The target was the acyl-coenzyme A thioesterase THEM4 from Clostridia, possibly a single domain of it: MEPAGTSLCFGCSRDNPVGLHLKFSVREDGCVYTRFTPDLFHQGYNGILHGGLVATVLDELMANHLIKLGYWAVTARLEVRFRKPIPIGQELLCVSRLLKKRPPYFKLEAWVELPTGERAAEAQAEMMLLKLNGQTAPGGKDTPLKA

Its site lay on strands and adjoining loops, mixing hydrophobic and charged side chains. The starting design was a helical minibinder of 80 residues: MSELTRRLVARHLANPDDLDRIYDKYEEGGEGIYDDLMALARRFAREEGIEASEADLEEAVEFVSAGYFSQRMRRKYLGQ

Here is the predicted structure of the unmutated complex.
């Protein structure tokens, strides 16, 4: 268990100097999104975003979608479909949508939009509740973090 | 928190055999973990003589699964 204030999560921690430093926002339709511009250090083949980092971004996004709902979860299954190569250097919009909420089970989808609006990659995940926000003890009530 | 939730959590975290069986089934590719947990909660409520709404059952399942899964991860995968 990590001490408070020392998280080194690769996806979102600002304290991880090699992390992606993703930030997540809630959209009016209930989707959660992040914007990400890959650079040289994120490439797989020259000039092309590494497919594993696409998966990492989408997985982190879906996990943070649940955090905004007050659920800390672990990924039980992740399926990613790669439609188009994603060049380095362009800003991507990554969006997540909750498909099923049956605690401890959640199902989400997420995708990467190119600046053209086309979906370059898509994912679905099954996630399992690890704990409730605020370290749920019987009798306690906690407010989810705001977007 | 309902009486059902308090008692379900206390019983099934102290003796997790039924939860182990449900989660083992899911990890082995089984489906319906929510339904299995709801059935566990209904049976417990019936056996204990506790009146419970669907919302009470869902609350109980949410709390017991959160408490249990952290315990399961530590025990089975982190050597604790």
């Amino acid at each position: 268990m990590e001490p408070a204030g020392t998280s080194l999560c690769f996806g979102c921690s600002r304290d991880n100097p090699v992390g992606l430093h993703l930030k997540f926002s809630v959209r009016e339709d209930g989707c959660v999104y992040t914007r990400f511009t890959p650079d040289l250090f994120h490439q797989g083949y020259n000039g092309i975003l590494h497919g594993g980092l696409v998966a990492t971004v989408l997985d982190e996004l879906m996990a943070n979608h649940l955090i905004k709902l007050g659920y800390w979860a672990v990924t039980a299954r992740l399926e990613v479909r790669f439609r188009k190569p994603i060049p380095i250097g362009q800003e991507l919009l990554c969006v997540s949508r909750l498909l099923k909420k049956r605690p401890p089970y959640f199902k989400l989808e997420a995708w990467v939009e190119l600046p053209t609006g086309e979906r370059a990659a898509e994912a679905q995940a099954e996630m399992m509740l690890l704990k409730l926000n605020g370290q749920t003890a019987p009798g306690g009530k906690d407010t989810p973090l705001k977007a | 928190m309902s009486e059902l939730t308090r008692r379900l959590v206390a019983r099934h975290l102290a003796n997790p055999d039924d939860l182990d069986r449900i989660y083992d089934k899911y990890e082995e590719g089984g489906e319906g973990i929510y339904d299995d947990l709801m059935a566990l909660a209904r049976r417990f409520a019936r056996e204990e003589g506790i009146e419970a709404s669907e919302a009470d059952l869902e609350e109980a399942v949410e709390f017991v699964s959160a408490g249990y899964f952290s315990q399961r991860m530590r025990r089975k995968y982190l050597g604790q």

All structures and binding outcomes described here were computed, not measured. At the start, binder helix 2 met target E126 and M128, helix 3 lay against target R102 and P104, and helix 4 covered a patch including target Y71, P103 and M128 to L132. Each step made one substitution in the reference, the best design up to that point.

Step 1, E62Y in helix 4, weakened the predicted interface. Glutamate had rested against target Y71, P103 and L132. Tyrosine kept the first two but traded L132 for L129, and the binder shifted, bringing its I33 against target Y105. The ring may have been too bulky for the original arrangement.

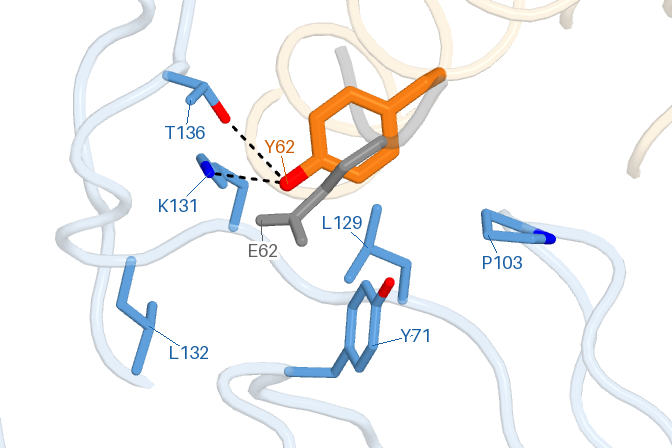
E62Y, with the old side chain in gray, the new one in orange and target residues, including Y71, P103, L129 and L132, in blue. These views use one predicted model apiece and draw its polar contacts as dashes; only those that persist from model to model count as bonds in the text.

Step 2, G29D in the loop before helix 3, probably raised affinity, according to the model. Glycine had made no stable contact, and aspartate sat near target E126, ordinarily an unfavorable pairing of like charges. However, the binder moved: its E31 gained a salt bridge to target K100 and contact with Y105, its D35 paired with target R102, and its Y26 came off target M128. The new salt bridges plausibly outweighed the repulsion. G29D was carried forward.

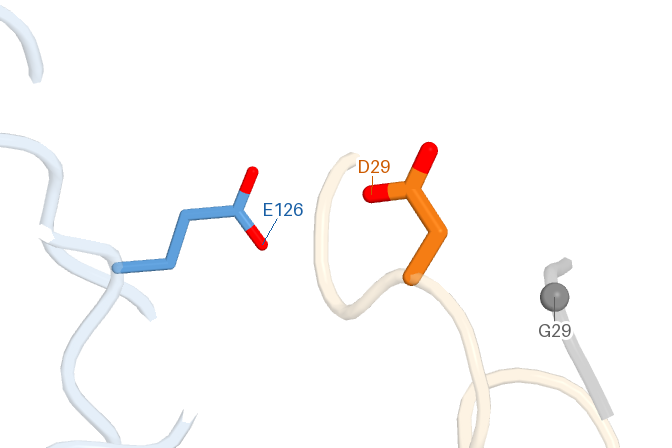
G29D beside target E126, with the old binder laid onto the new pose.

Step 3, I33Y in helix 3, was predicted to make a far worse binder. Isoleucine had leaned on target P104, and the variant could not be placed reliably. The ring may not have fitted, but there were no dependable contacts to confirm this.

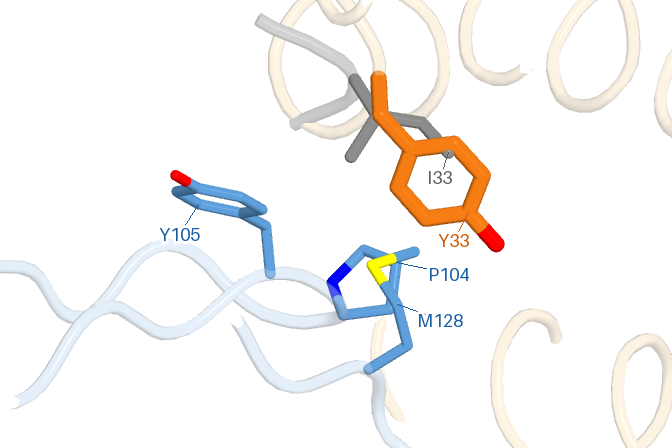
I33Y laid onto the earlier pose, near target P104, Y105 and M128.

Step 4, E62Q, gave a binder expected to hold the target far less firmly. In the reference, glutamate hydrogen-bonded to target Y71. Glutamine still touched target Y71 and P103 but lost that bond and the L132 contact. Since the two side chains are similar in size, the carboxylate itself seemed to matter.

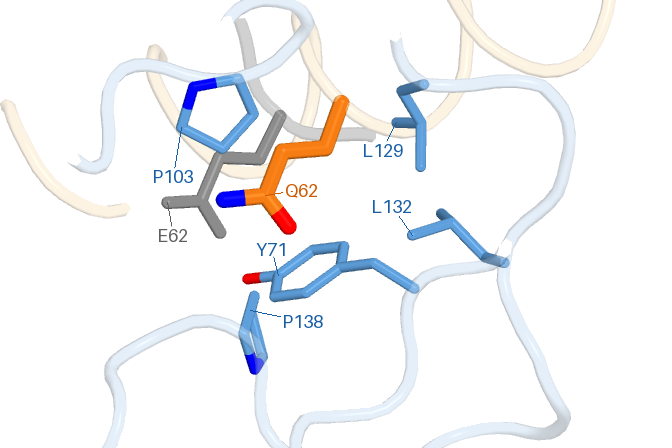
E62Q among target Y71, P103, L129 and L132.

Step 5, E31R in helix 3, showed a loss of computed affinity. The salt bridge to target K100 and the contact with Y105 disappeared, and arginine found no lasting partner. The binder shifted, restoring its Y26 to target M128 but parting its D35 from target R102. A positive charge probably suited this basic patch poorly.

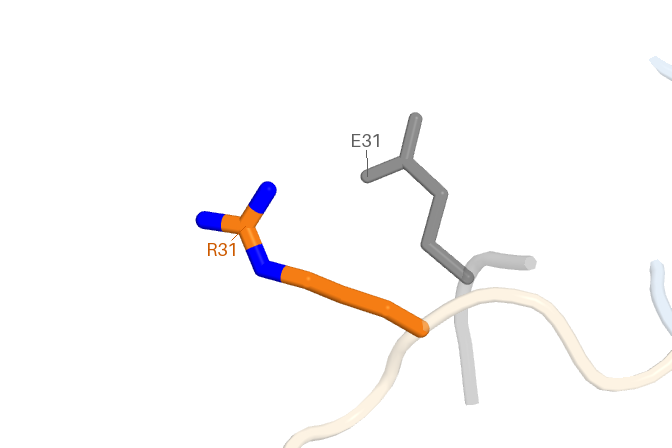
E31R, with no target residue close enough to be drawn.

Step 6, I33M, ranked below the reference for predicted binding. Methionine kept the contact with target P104 and also reached M128, so the contacts did not explain the loss. Isoleucine's more rigid, branched shape may have suited this spot better.

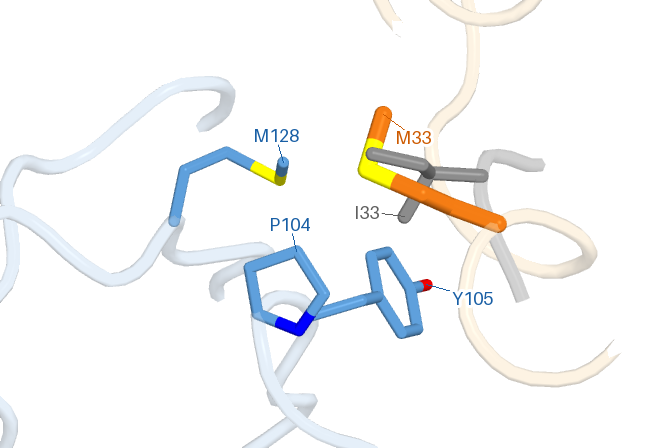
I33M near target P104, Y105 and M128.

Step 7, F69I in helix 4, left the modelled interface about as strong as before and was not kept. Isoleucine held on to target L130 but not V74, and binder A66 lost target L129. The ring's extra reach appeared dispensable.

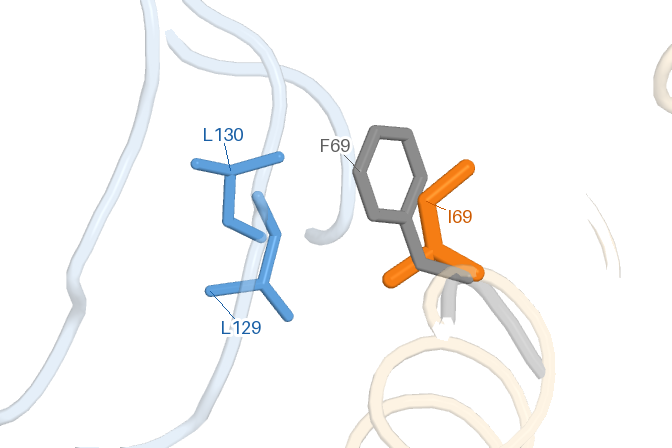
F69I beside target L129 and L130.

Step 8, V61M in helix 4, probably lowered affinity in the model. Valine had only grazed target P103, whereas methionine settled against it. The fuller contact brought no benefit, and the cause of the loss was unclear.

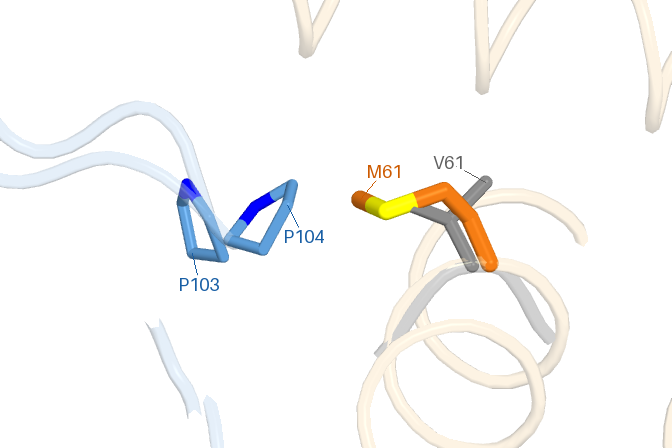
V61M beside target P103 and P104.

Step 9, Y34Q in helix 3, produced a much poorer binder by prediction. Tyrosine had lain against target R102, and with glutamine no trustworthy pose emerged. A flexible polar chain may have supported the arginine less well than the ring had.

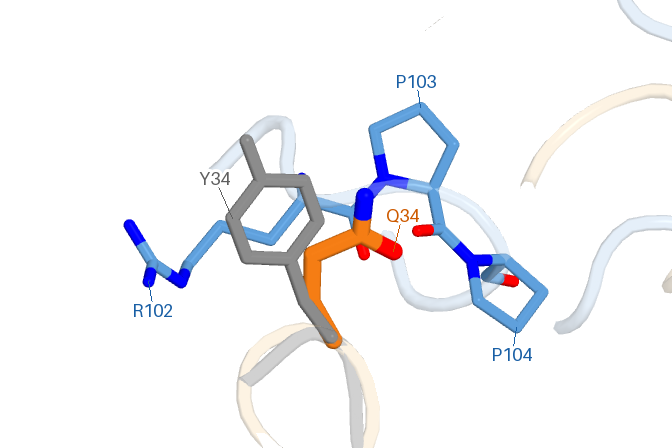
Y34Q laid onto the earlier pose, near target R102, P103 and P104.

Step 10, E31D, yielded a binder expected to grip about as firmly as the reference. Aspartate preserved both the salt bridge to target K100 and the contact with Y105. Together with E31R, this suggested that charge mattered more than length here. The reference retained glutamate.

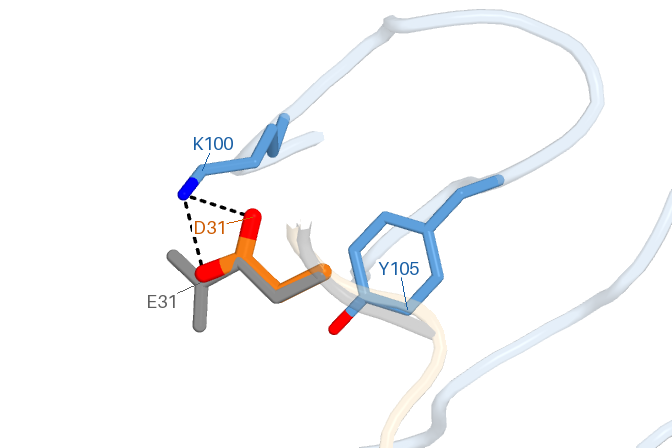
E31D beside target K100 and Y105.

Step 11, L78M in the loop near the binder's C terminus, showed essentially no change in predicted affinity and was not kept. Neither side chain engaged the target consistently, which fitted the neutral result.

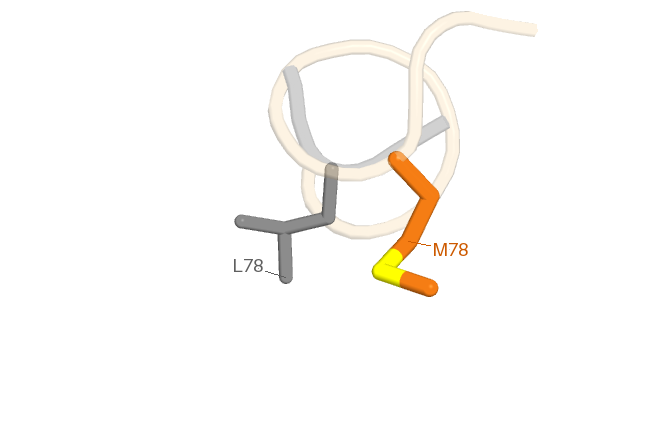
L78M, with no target residue near enough to appear.

Step 12, Y34T, ranked above the reference for computed binding. Threonine stayed against target R102 and added a hydrogen bond to its backbone, although binder I33 lost contact with target P104. The short side chain probably placed its hydroxyl where the longer tyrosine and glutamine could not put their polar groups. Y34T joined G29D in the reference.

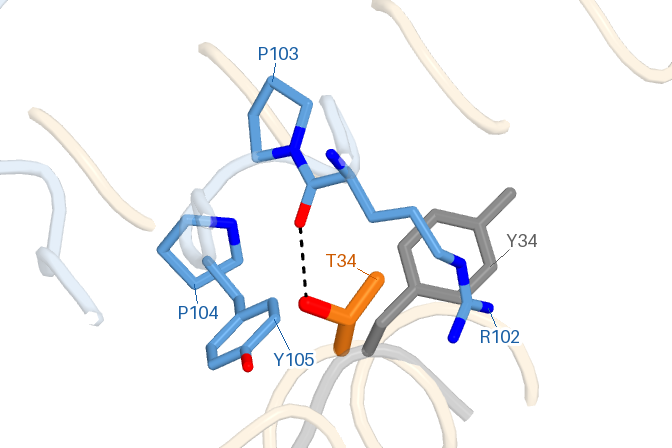
Y34T beside target R102, P103, P104 and Y105.

Step 13, F63V in helix 4, made the predicted interface neither clearly stronger nor weaker. Phenylalanine had touched target L132, while valine had no persistent contact, so that interaction seemed to contribute little. Phenylalanine stayed.

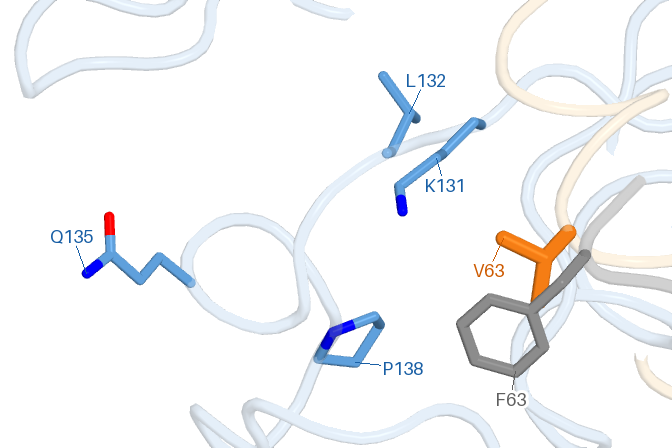
F63V near target K131, L132, Q135 and P138.

Step 14, D29L, cut modelled affinity sharply. In the reference, aspartate lay against target A76 and M128, still close to E126. Leucine, though hydrophobic, kept none of these contacts. The binder moved, its Y26 returned to target M128, and its E31 lost target K100 and Y105, undoing much of the rearrangement seen with G29D.

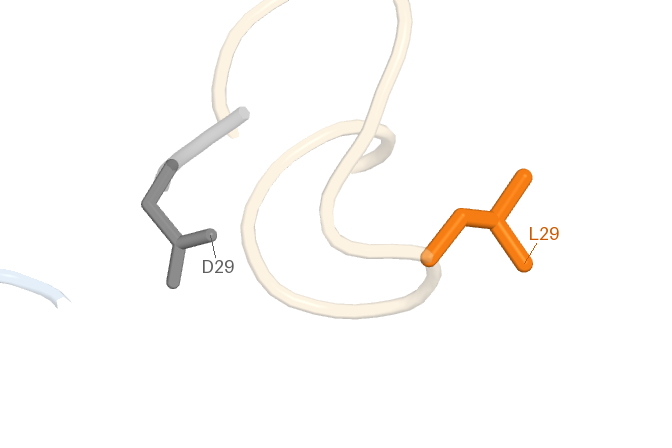
D29L, with no target residue within drawing range.

Step 15, F63E, was predicted to give a worse binder. Glutamate exchanged the contact with target L132 for a salt bridge to K131, while neighboring binder E62 stopped packing against target Y71. Because valine had been tolerated, the disturbance next door was a likelier cause than removal of the ring.

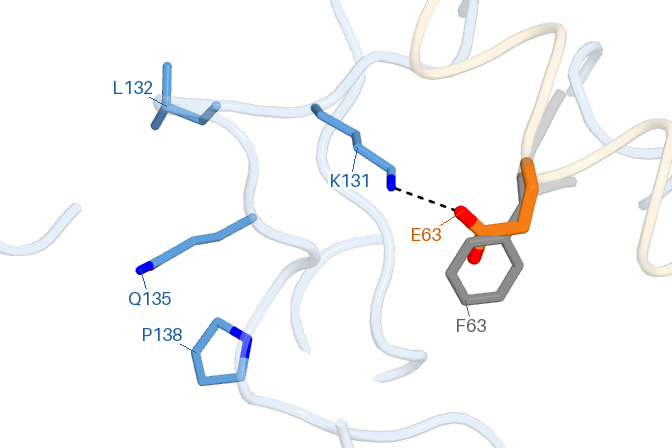
F63E near target K131, L132, Q135 and P138.

Step 16, D35E in helix 3, loosened the expected grip on the target. Both acids formed a salt bridge with target R102, so the contacts left the difference unexplained. The longer chain may have been costlier to hold in place.

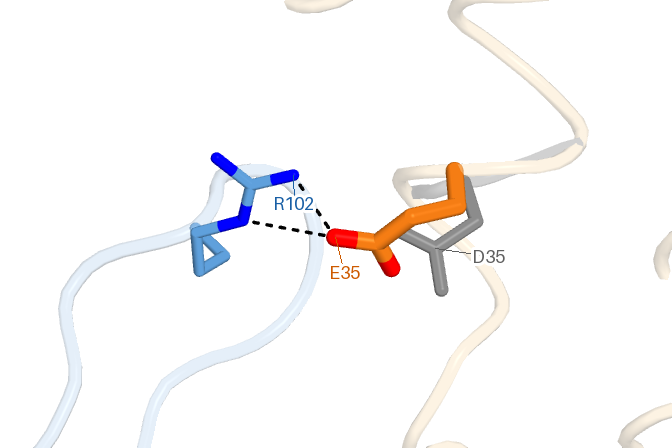
D35E beside target R102.

Step 17, D29Q, showed a large loss of predicted affinity. Glutamine gave up target A76 and M128, binder E31 again lost target K100 and Y105, and binder Y26 regained target M128. With glycine, leucine and glutamine all inferior, aspartate seemed to act partly indirectly, by seating the start of helix 3 against the basic patch.

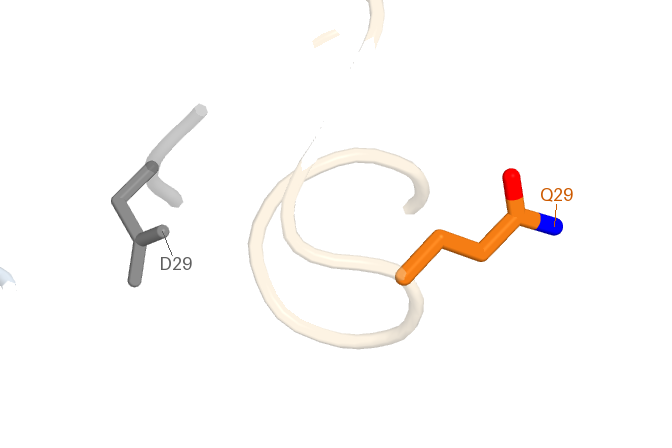
D29Q, with no target residue close enough to be shown.

Step 18, T34I, ranked far below the reference for modelled binding. Isoleucine touched target R102 and Y105 but could not form the backbone hydrogen bond, and binder D35 lost its salt bridge to target R102. Both side chains branch alike, which pointed to threonine's hydroxyl as the useful feature.

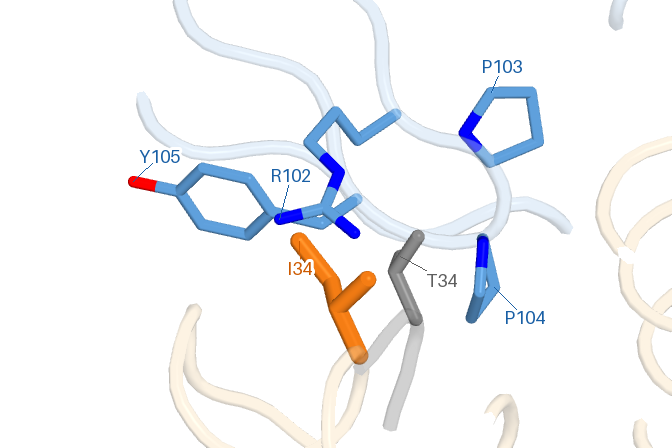
T34I beside target R102, P103, P104 and Y105.

The best design overall carried G29D and Y34T, ranked far above the start for predicted binding, and had a confidently modelled interface: MSELTRRLVARHLANPDDLDRIYDKYEEDGEGITDDLMALARRFAREEGIEASEADLEEAVEFVSAGYFSQRMRRKYLGQ

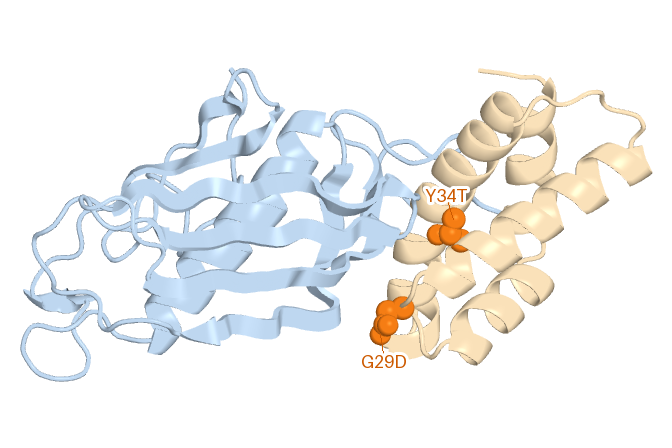
The final complex, with the target in pale blue, the binder in pale orange and the G29D and Y34T side chains as orange spheres.

The predictions favored an acidic face on binder helix 3 opposite target K100 and R102: either glutamate or aspartate at 31, aspartate at 35, and threonine at 34 to bond with the target backbone. They also favored aspartate at binder position 29, despite nearby target E126, and isoleucine at binder position 33. On helix 4, they preferred glutamate at 62, hydrogen-bonded to target Y71, while binder positions 63 and 69 each accepted a smaller hydrophobic residue. Binder L37 and S65 against target P104, and binder A66 against target L129, K131 and L132, completed the interface but were never varied.

The changes to avoid, by these predictions, were a positive charge at binder position 31, uncharged replacements at 29 or 62, glutamine or isoleucine at 34, glutamate at 63, and longer side chains at 33, 35 or 61. An added contact, even a salt bridge, did not by itself improve computed binding.